# Substitutions in a minibinder against the terminase small subunit

The binder covers a mixed surface on the terminase small subunit. On one side, a loop and a short helix near the target's N-terminus present arginine and glutamine among hydrophobic side chains. On the other, a helical stretch offers a nonpolar patch flanked by lysine and glutamate.

Target sequence: MKKEFKDSMGRWITQGLFLENGYKPTSIYTIQDEDRIYKGEKYPSIKRMFIERYLEDPTEMKFARECLGGWQHWKKIKANQALYAMYEEWKEEAEIQVRAIGVRSAMEMARDGKSFAAAKWLAEAGYDKRGAGRPSKEEIVRETRIASRVKDELEEDYERLLGGLSE

Starting binder, 87 residues: SEARRILEEALRHLERYKATGDEEDFERFKEAVQRYFDYLFENEGVDQDEILEDPRYNGIWAFILRKGSDKKYRNARRALERLIREA

Here is the predicted structure of the unmutated complex.
Amino acid sequence: MKKEFKDSMGRWITQGLFLENGYKPTSIYTIQDEDRIYKGEKYPSIKRMFIERYLEDPTEMKFARECLGGWQHWKKIKANQALYAMYEEWKEEAEIQVRAIGVRSAMEMARDGKSFAAAKWLAEAGYDKRGAGRPSKEEIVRETRIASRVKDELEEDYERLLGGLSE
Amino acid sequence: SEARRILEEALRHLERYKATGDEEDFERFKEAVQRYFDYLFENEGVDQDEILEDPRYNGIWAFILRKGSDKKYRNARRALERLIREA
């Protein structure tokens, strides 16, 4: 069933999302980390939906189409300075989860003896390496912060990795 | 004007929220801001995308999203005061 994202007057029904109020014609989501139940109605967390769809489509197109009525509307939301700061936090968390999934998969393949490449990548700390090319100062700071948070996310597995791969 | 009245209501709730921490005032502040945006749409044809791009509202957005700092409160208050003067 196609989801309607504008009301009968042509207003975006996402307008209330970013004010997070109970003005019903325009409120369908919450900006909180968790879904909200209020007076028997469920308001899905827009952050949770972003992260879930980012894991499937890092271009953000799936999120924009399914949750916000299209790419152009999402671009306008991100053009807002205050909302962009919030989006940056969402994206960082999503990237941490993507990387954590990849590291866990490599650990599983290495522990099962199924991939020498995975074992070598882990032994060389490939999960901390940057991509090719010269990074900007902002990119270096961001990557360092993300790498630290990925290690925090994987705390137990990271400890086992270090203990199993190096001494 | 009606626009001015709505904005003054938003400012009163913002001030009371800052003074008391009463979350009902924060909700009333957000509702008044929403009514002002509805007024702009209904009476001036301004839609949400235009409001999102307009830097006059950035302090208000920032406070709604990340409340709790004195700086964000002052920025939101100043934004409302400027809008009231221009209404």

All structures and outcomes here are computed predictions, and none has been checked by experiment. Each mutant is compared with the template, the best design so far. Substitutions are always in the binder, and target residues are labelled as such.

## E53→P + N58→D

This mutant comes out far behind in the prediction. In the template, loop residue E53 forms a salt bridge with target K76, while N58 in helix 3 grazes target N80, Q81 and A82. Proline cannot keep that bridge, but the mutant has no reliable placement on the target, so the cause remains open.

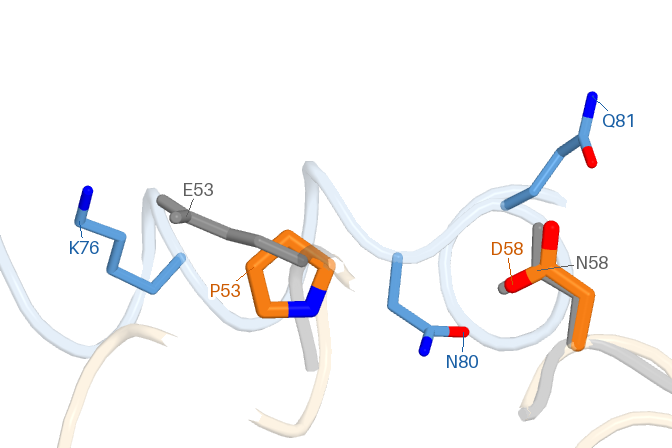
E53→P and N58→D overlaid on the template's pose, with old side chains gray, new ones orange and target K76, N80 and Q81 blue. In every panel, a dashed line is a polar contact in that particular model; the text follows the consensus of the predictions, so the two can differ.

## E27→F + E31→L + F41→N

Predicted binding is greatly reduced by these helix 2 substitutions. E27 and E31 only skim the target, whereas F41 rests against target M9, G10 and R11. No dependable complex emerges, perhaps because small, polar asparagine cannot replace the ring, although the new hydrophobic side chains may contribute.

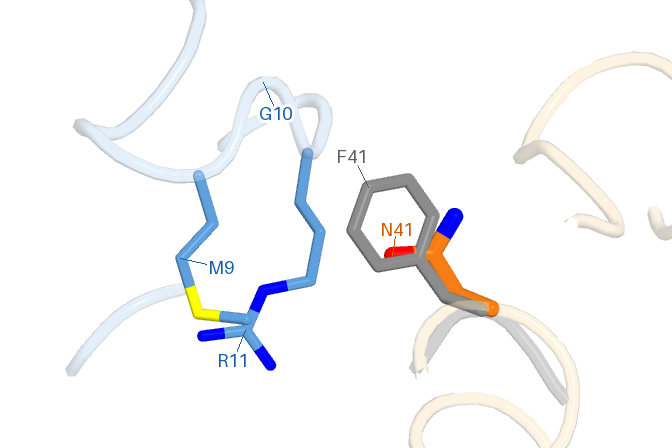
F41→N overlaid on the template's pose beside target M9, G10 and R11.

## E27→D + F41→K + L65→Q

The prediction puts this mutant far behind, without a convincing binding mode. Besides shortening peripheral E27, it brings a positive charge near target R11 and puts an amide where L65, in helix 3, meets target A82 and L83. Either change could spoil nonpolar packing.

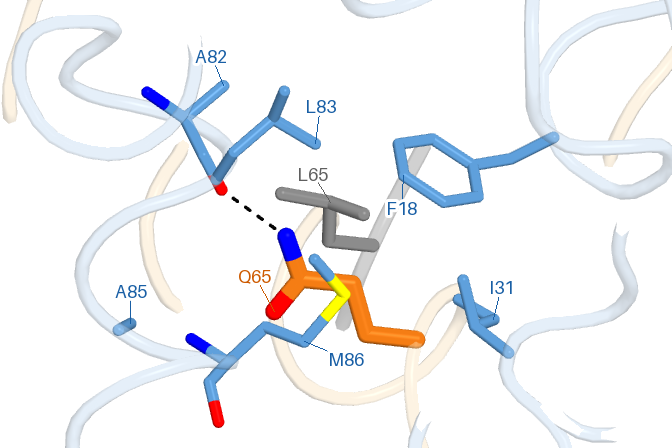
L65→Q with target F18, I31, A82, L83 and M86.

## F41→S + L65→W + R66→H

Modelled binding drops sharply. Serine removes the ring at 41, tryptophan demands more room at 65, and mostly neutral histidine is a poor substitute in the salt bridge from loop residue R66 to target E89. With the mutant's placement uncertain, each remains a possible cause.

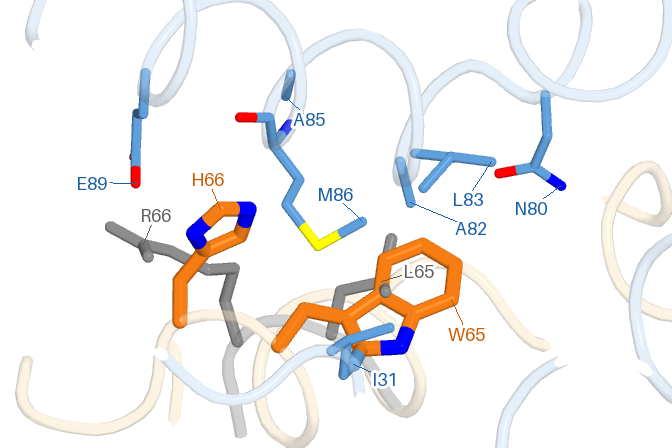
L65→W and R66→H near target A82, L83, M86 and E89.

## K30→R + E31→L + F41→L

This combination falls far behind in the prediction. K30, in helix 2, normally hydrogen-bonds to the backbone of target L19 and E20, while E31 makes little contact. Although arginine preserves charge at 30 and leucine preserves hydrophobicity at 41, no reliable complex results, suggesting that shape may matter too.

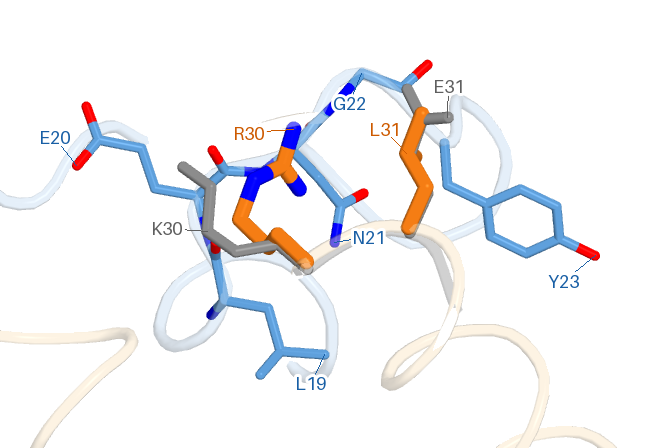
K30→R and E31→L overlaid on the template's pose near target L19, E20 and N21.

## K30→R + R56→K + R66→Y

Predicted binding is again much reduced, and the binder's position is unresolved. R56 in helix 3 has no lasting target contact. Likelier causes are altered hydrogen-bond geometry at 30 or loss of the charge that pairs with target E89.

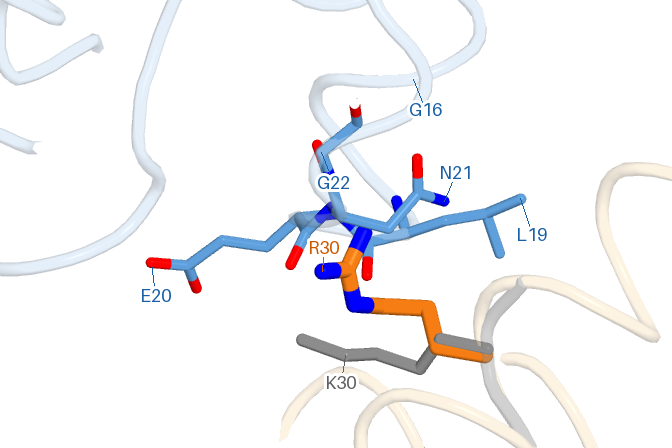
K30→R overlaid on the template's pose beside target L19, E20 and N21.

## N58→P + L65→I

These helix 3 substitutions leave the mutant far behind in the prediction, with no trustworthy placement. Proline lacks a backbone amide hydrogen and may disturb the helix near target N80. Isoleucine branches closer to the backbone than leucine and may fit less well against target A82 and L83.

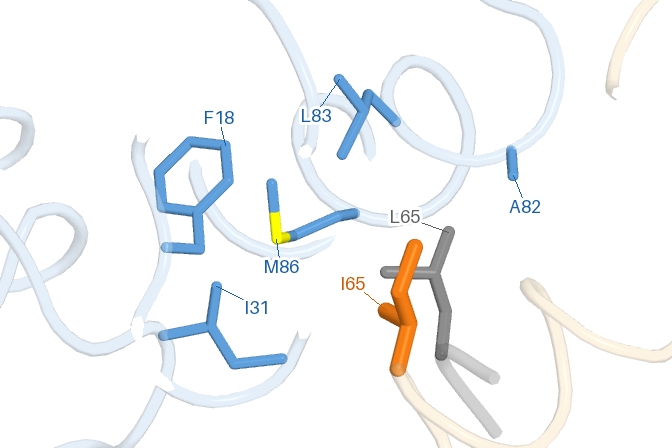
L65→I among target F18, I31, A82, L83 and M86.

## E42→D + E81→K

Predicted binding is reduced. E42 in helix 2 leans on target M9, a contact the shorter aspartate does not maintain. Position 81, in helix 4, has no steady target contact with either side chain. Lost reach is the simpler explanation, though the charge reversal could act indirectly.

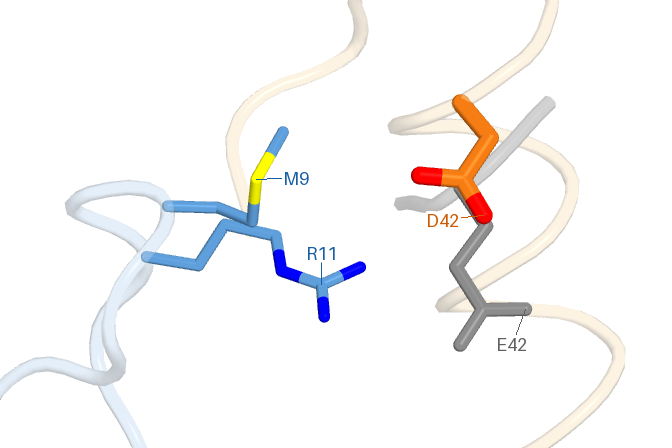
E42→D beside target M9 and R11.

## F41→M + Q48→Y + L52→E

The mutant trails far behind in the prediction and cannot be placed reliably. In the template's loop, Q48 hydrogen-bonds to the backbone of target T14 and Q15, and L52 lies against target I77 and N80. A bulky ring and a carboxylate may suit these sites poorly, and methionine also removes the ring at 41.

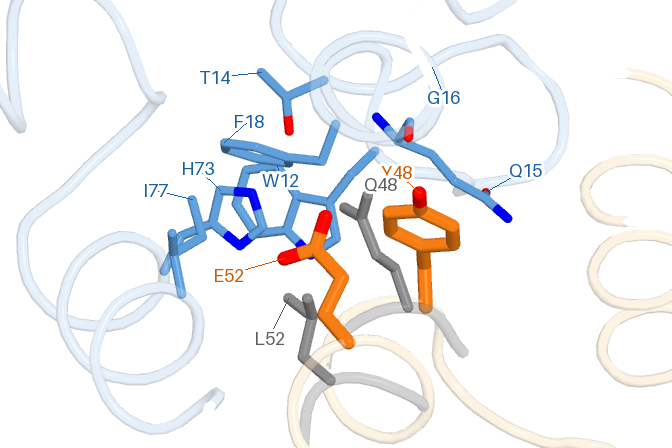
Q48→Y and L52→E overlaid on the template's pose near target W12, T14, Q15 and I77.

## Q48→D + W61→F + I64→V

This mutant comes out ahead in the prediction. D48 trades glutamine's hydrogen bonds for a salt bridge with target R11 and a hydrogen bond to the backbone of target W12. In helix 3, the smaller F61 keeps target F18 but gives up target L19 and N80, while V64 still touches target L19.

Elsewhere, D49 exchanges a hydrogen bond to target H73 for a salt bridge with target K76, and L65 reaches target I31. Better charge pairing plausibly helps, though no substitution can be credited alone. All three are carried into the new template.

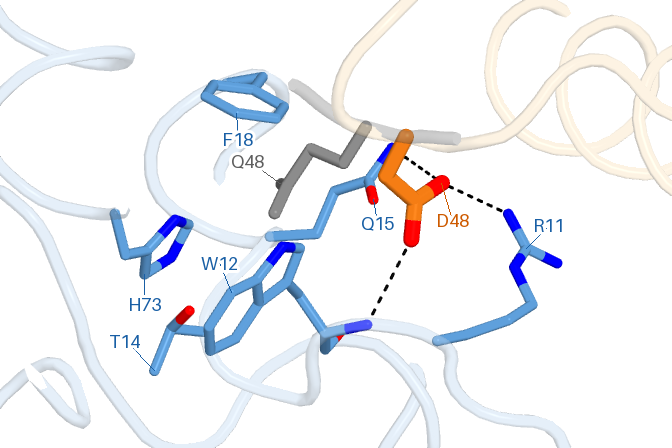
Q48→D with target R11, W12, T14 and Q15.

## K30→R + Q34→A

Against the new template, predicted binding is greatly reduced. Alanine removes most of the side chain that Q34, in helix 2, lays against target L19 and T26. Arginine may also upset the hydrogen bond from K30 to the backbone of target E20. No dependable complex is available to distinguish these explanations.

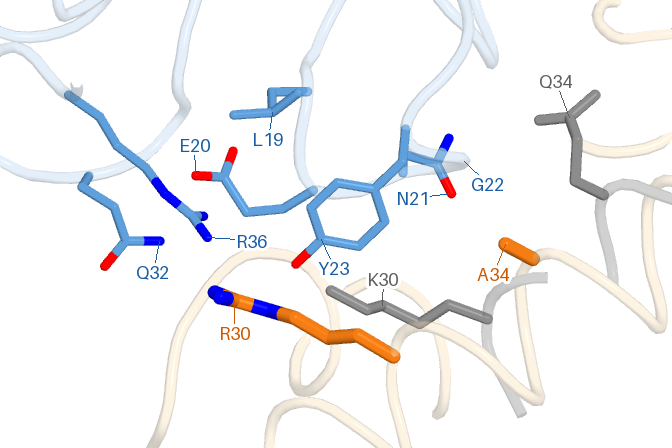
K30→R and Q34→A near target L19, E20, N21 and Y23.

## Q34→F + F41→I + L52→Y

The prediction places this mutant far behind. The binder shifts: F34 meets target Q15, G16, L19 and Y23, and Y52 lies on target T14 and Q15 instead of F18 and I77. I41 loses target M9 and R11, V33 and F37 leave target L19, and K30 loses its hydrogen bond. The new contacts apparently fail to compensate for those lost along helix 2.

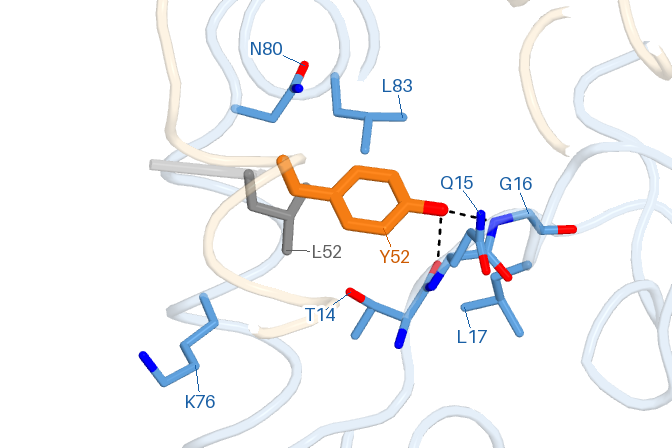
L52→Y with target T14, Q15 and N80.

## F41→Y + N58→T

Computed binding falls steeply. Y41 has no steady hold on the target, and T58 touches target Q81 in place of asparagine's hydrogen bond to target N80. The binder shifts, shedding contacts made by K30, V33 and F37. Even conservative substitutions can evidently affect distant parts of an interface.

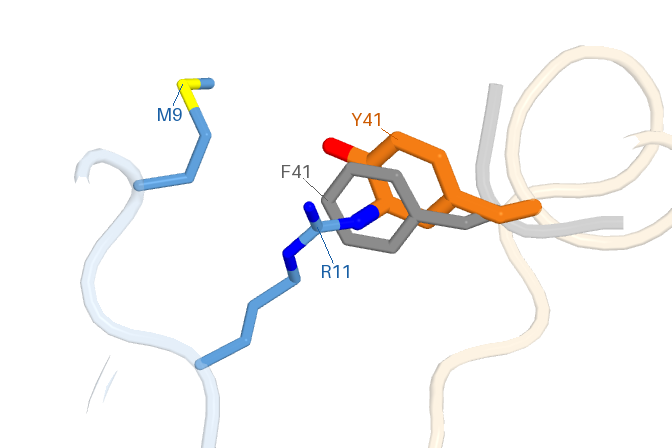
F41→Y beside target M9 and R11.

## Q34→N + N58→G

This pair ends up far behind in the prediction, with no settled placement. Asparagine may be too short to reach target L19 and T26. Glycine removes the side chain that bonds to target N80 and may also loosen helix 3.

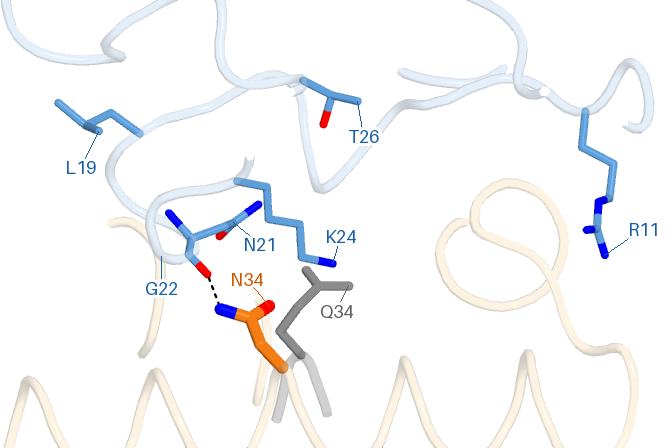
Q34→N near target L19, N21, K24 and T26.

## D48→N + L52→V + L65→F

Predicted binding is much reduced, and the binder sits differently. Neutral N48 loses the salt bridge to target R11 and bonds to target N21 and K24. V52 touches target Q15 instead of F18 and I77. F65 covers more of the target than leucine does, but contacts in a rearranged complex say little about each substitution's worth.

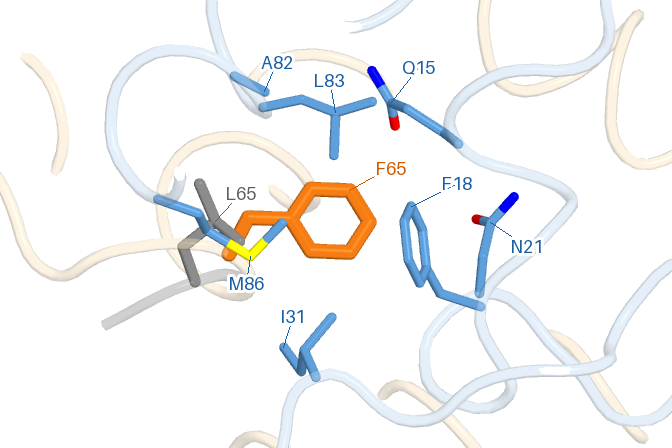
L65→F among target Q15, F18, I31, A82, L83 and M86.

## L52→F + A62→L

Enlarging both side chains puts the mutant far behind in the prediction. L52 fits against target F18 and I77, while A62 in helix 3 just brushes target A82. Crowding is plausible at either site, but no reliable complex confirms it.

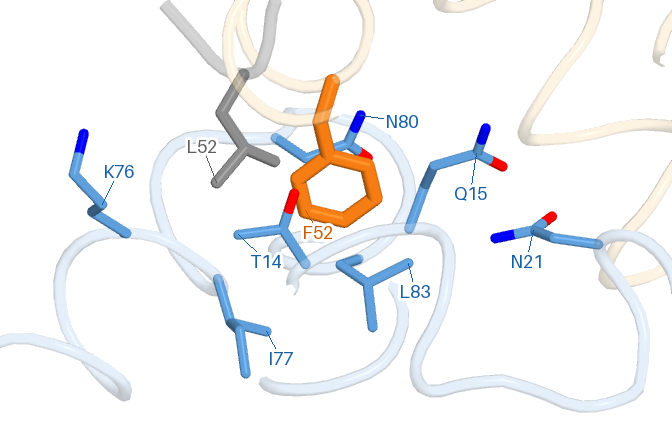
L52→F near target T14, Q15, I77 and N80.

## F41→W + V64→I

Modelled binding is greatly reduced, and the placement is uncertain. Isoleucine at 64 already sits against target L19 in the starting design, so suspicion falls more on tryptophan, which may be too large beside target M9 and R11.

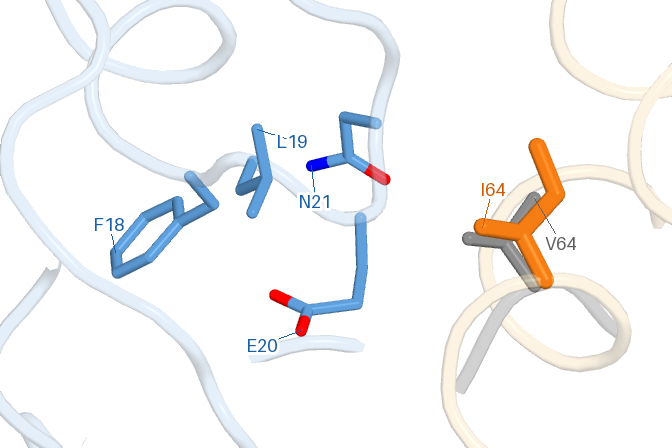
V64→I beside target F18, L19, E20 and N21.

## E53→P + L65→F

Predicted binding is improved. P53 gives up the salt bridge with target K76 and rests on target A79. F65 keeps target I31, L83 and M86, adds target A82, and hydrogen-bonds through its backbone to target Q32.

The binder shifts, so that D47 replaces D38 in a salt bridge with target R11, Q34 bonds to the backbone of target N21, and F37 meets target Q15, while V33 and F37 leave target L19. Proline may stiffen the loop while phenylalanine fills the nonpolar patch. Both are carried forward. Each appears earlier in a losing mutant, so a combination's failure need not condemn all its members.

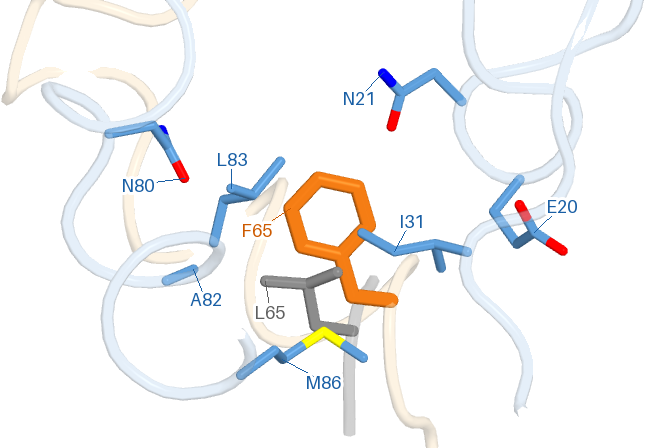
L65→F with target I31, A82, L83 and M86.

## The final design

The last mutant is the best overall. It carries Q48→D + E53→P + W61→F + I64→V + L65→F and comes out far ahead of the starting design in the prediction, with a confidently modelled interface.

Final sequence: SEARRILEEALRHLERYKATGDEEDFERFKEAVQRYFDYLFENEGVDDDEILPDPRYNGIFAFVFRKGSDKKYRNARRALERLIREA

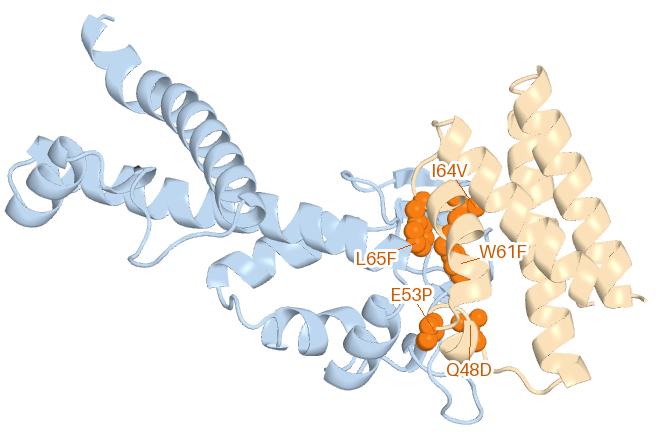
The final complex, with the target pale blue, the binder pale orange and side chains that differ from the start as orange spheres.

## What this target wants from a binder

The predictions favor an acidic loop facing the target's basic residues. In the final complex, D47 pairs with target R11 and D49 with target K76, while D48 now hydrogen-bonds to the backbone of target T14, Q15 and G16. At the other edge, positively charged R66 pairs with target E89.

They also favor nonpolar side chains of particular sizes: phenylalanine at 41 against target R11, leucine at 52 against target I77, and phenylalanine at 65 on target I31, A82, L83 and M86. F65 is favored together with P53, and the smaller F61 and V64 together with D48. Amide side chains complete the interface, with Q34 bonding to target Q15 and N21, and N58 to target N80 and Q81.

The predictions argue against replacing F41, L52, Q34, N58 or R66, and against arginine at 30. Every mutant that does so falls far behind, though always with other substitutions present, so the warning is strongest for F41, where the widest range of replacements shares that outcome.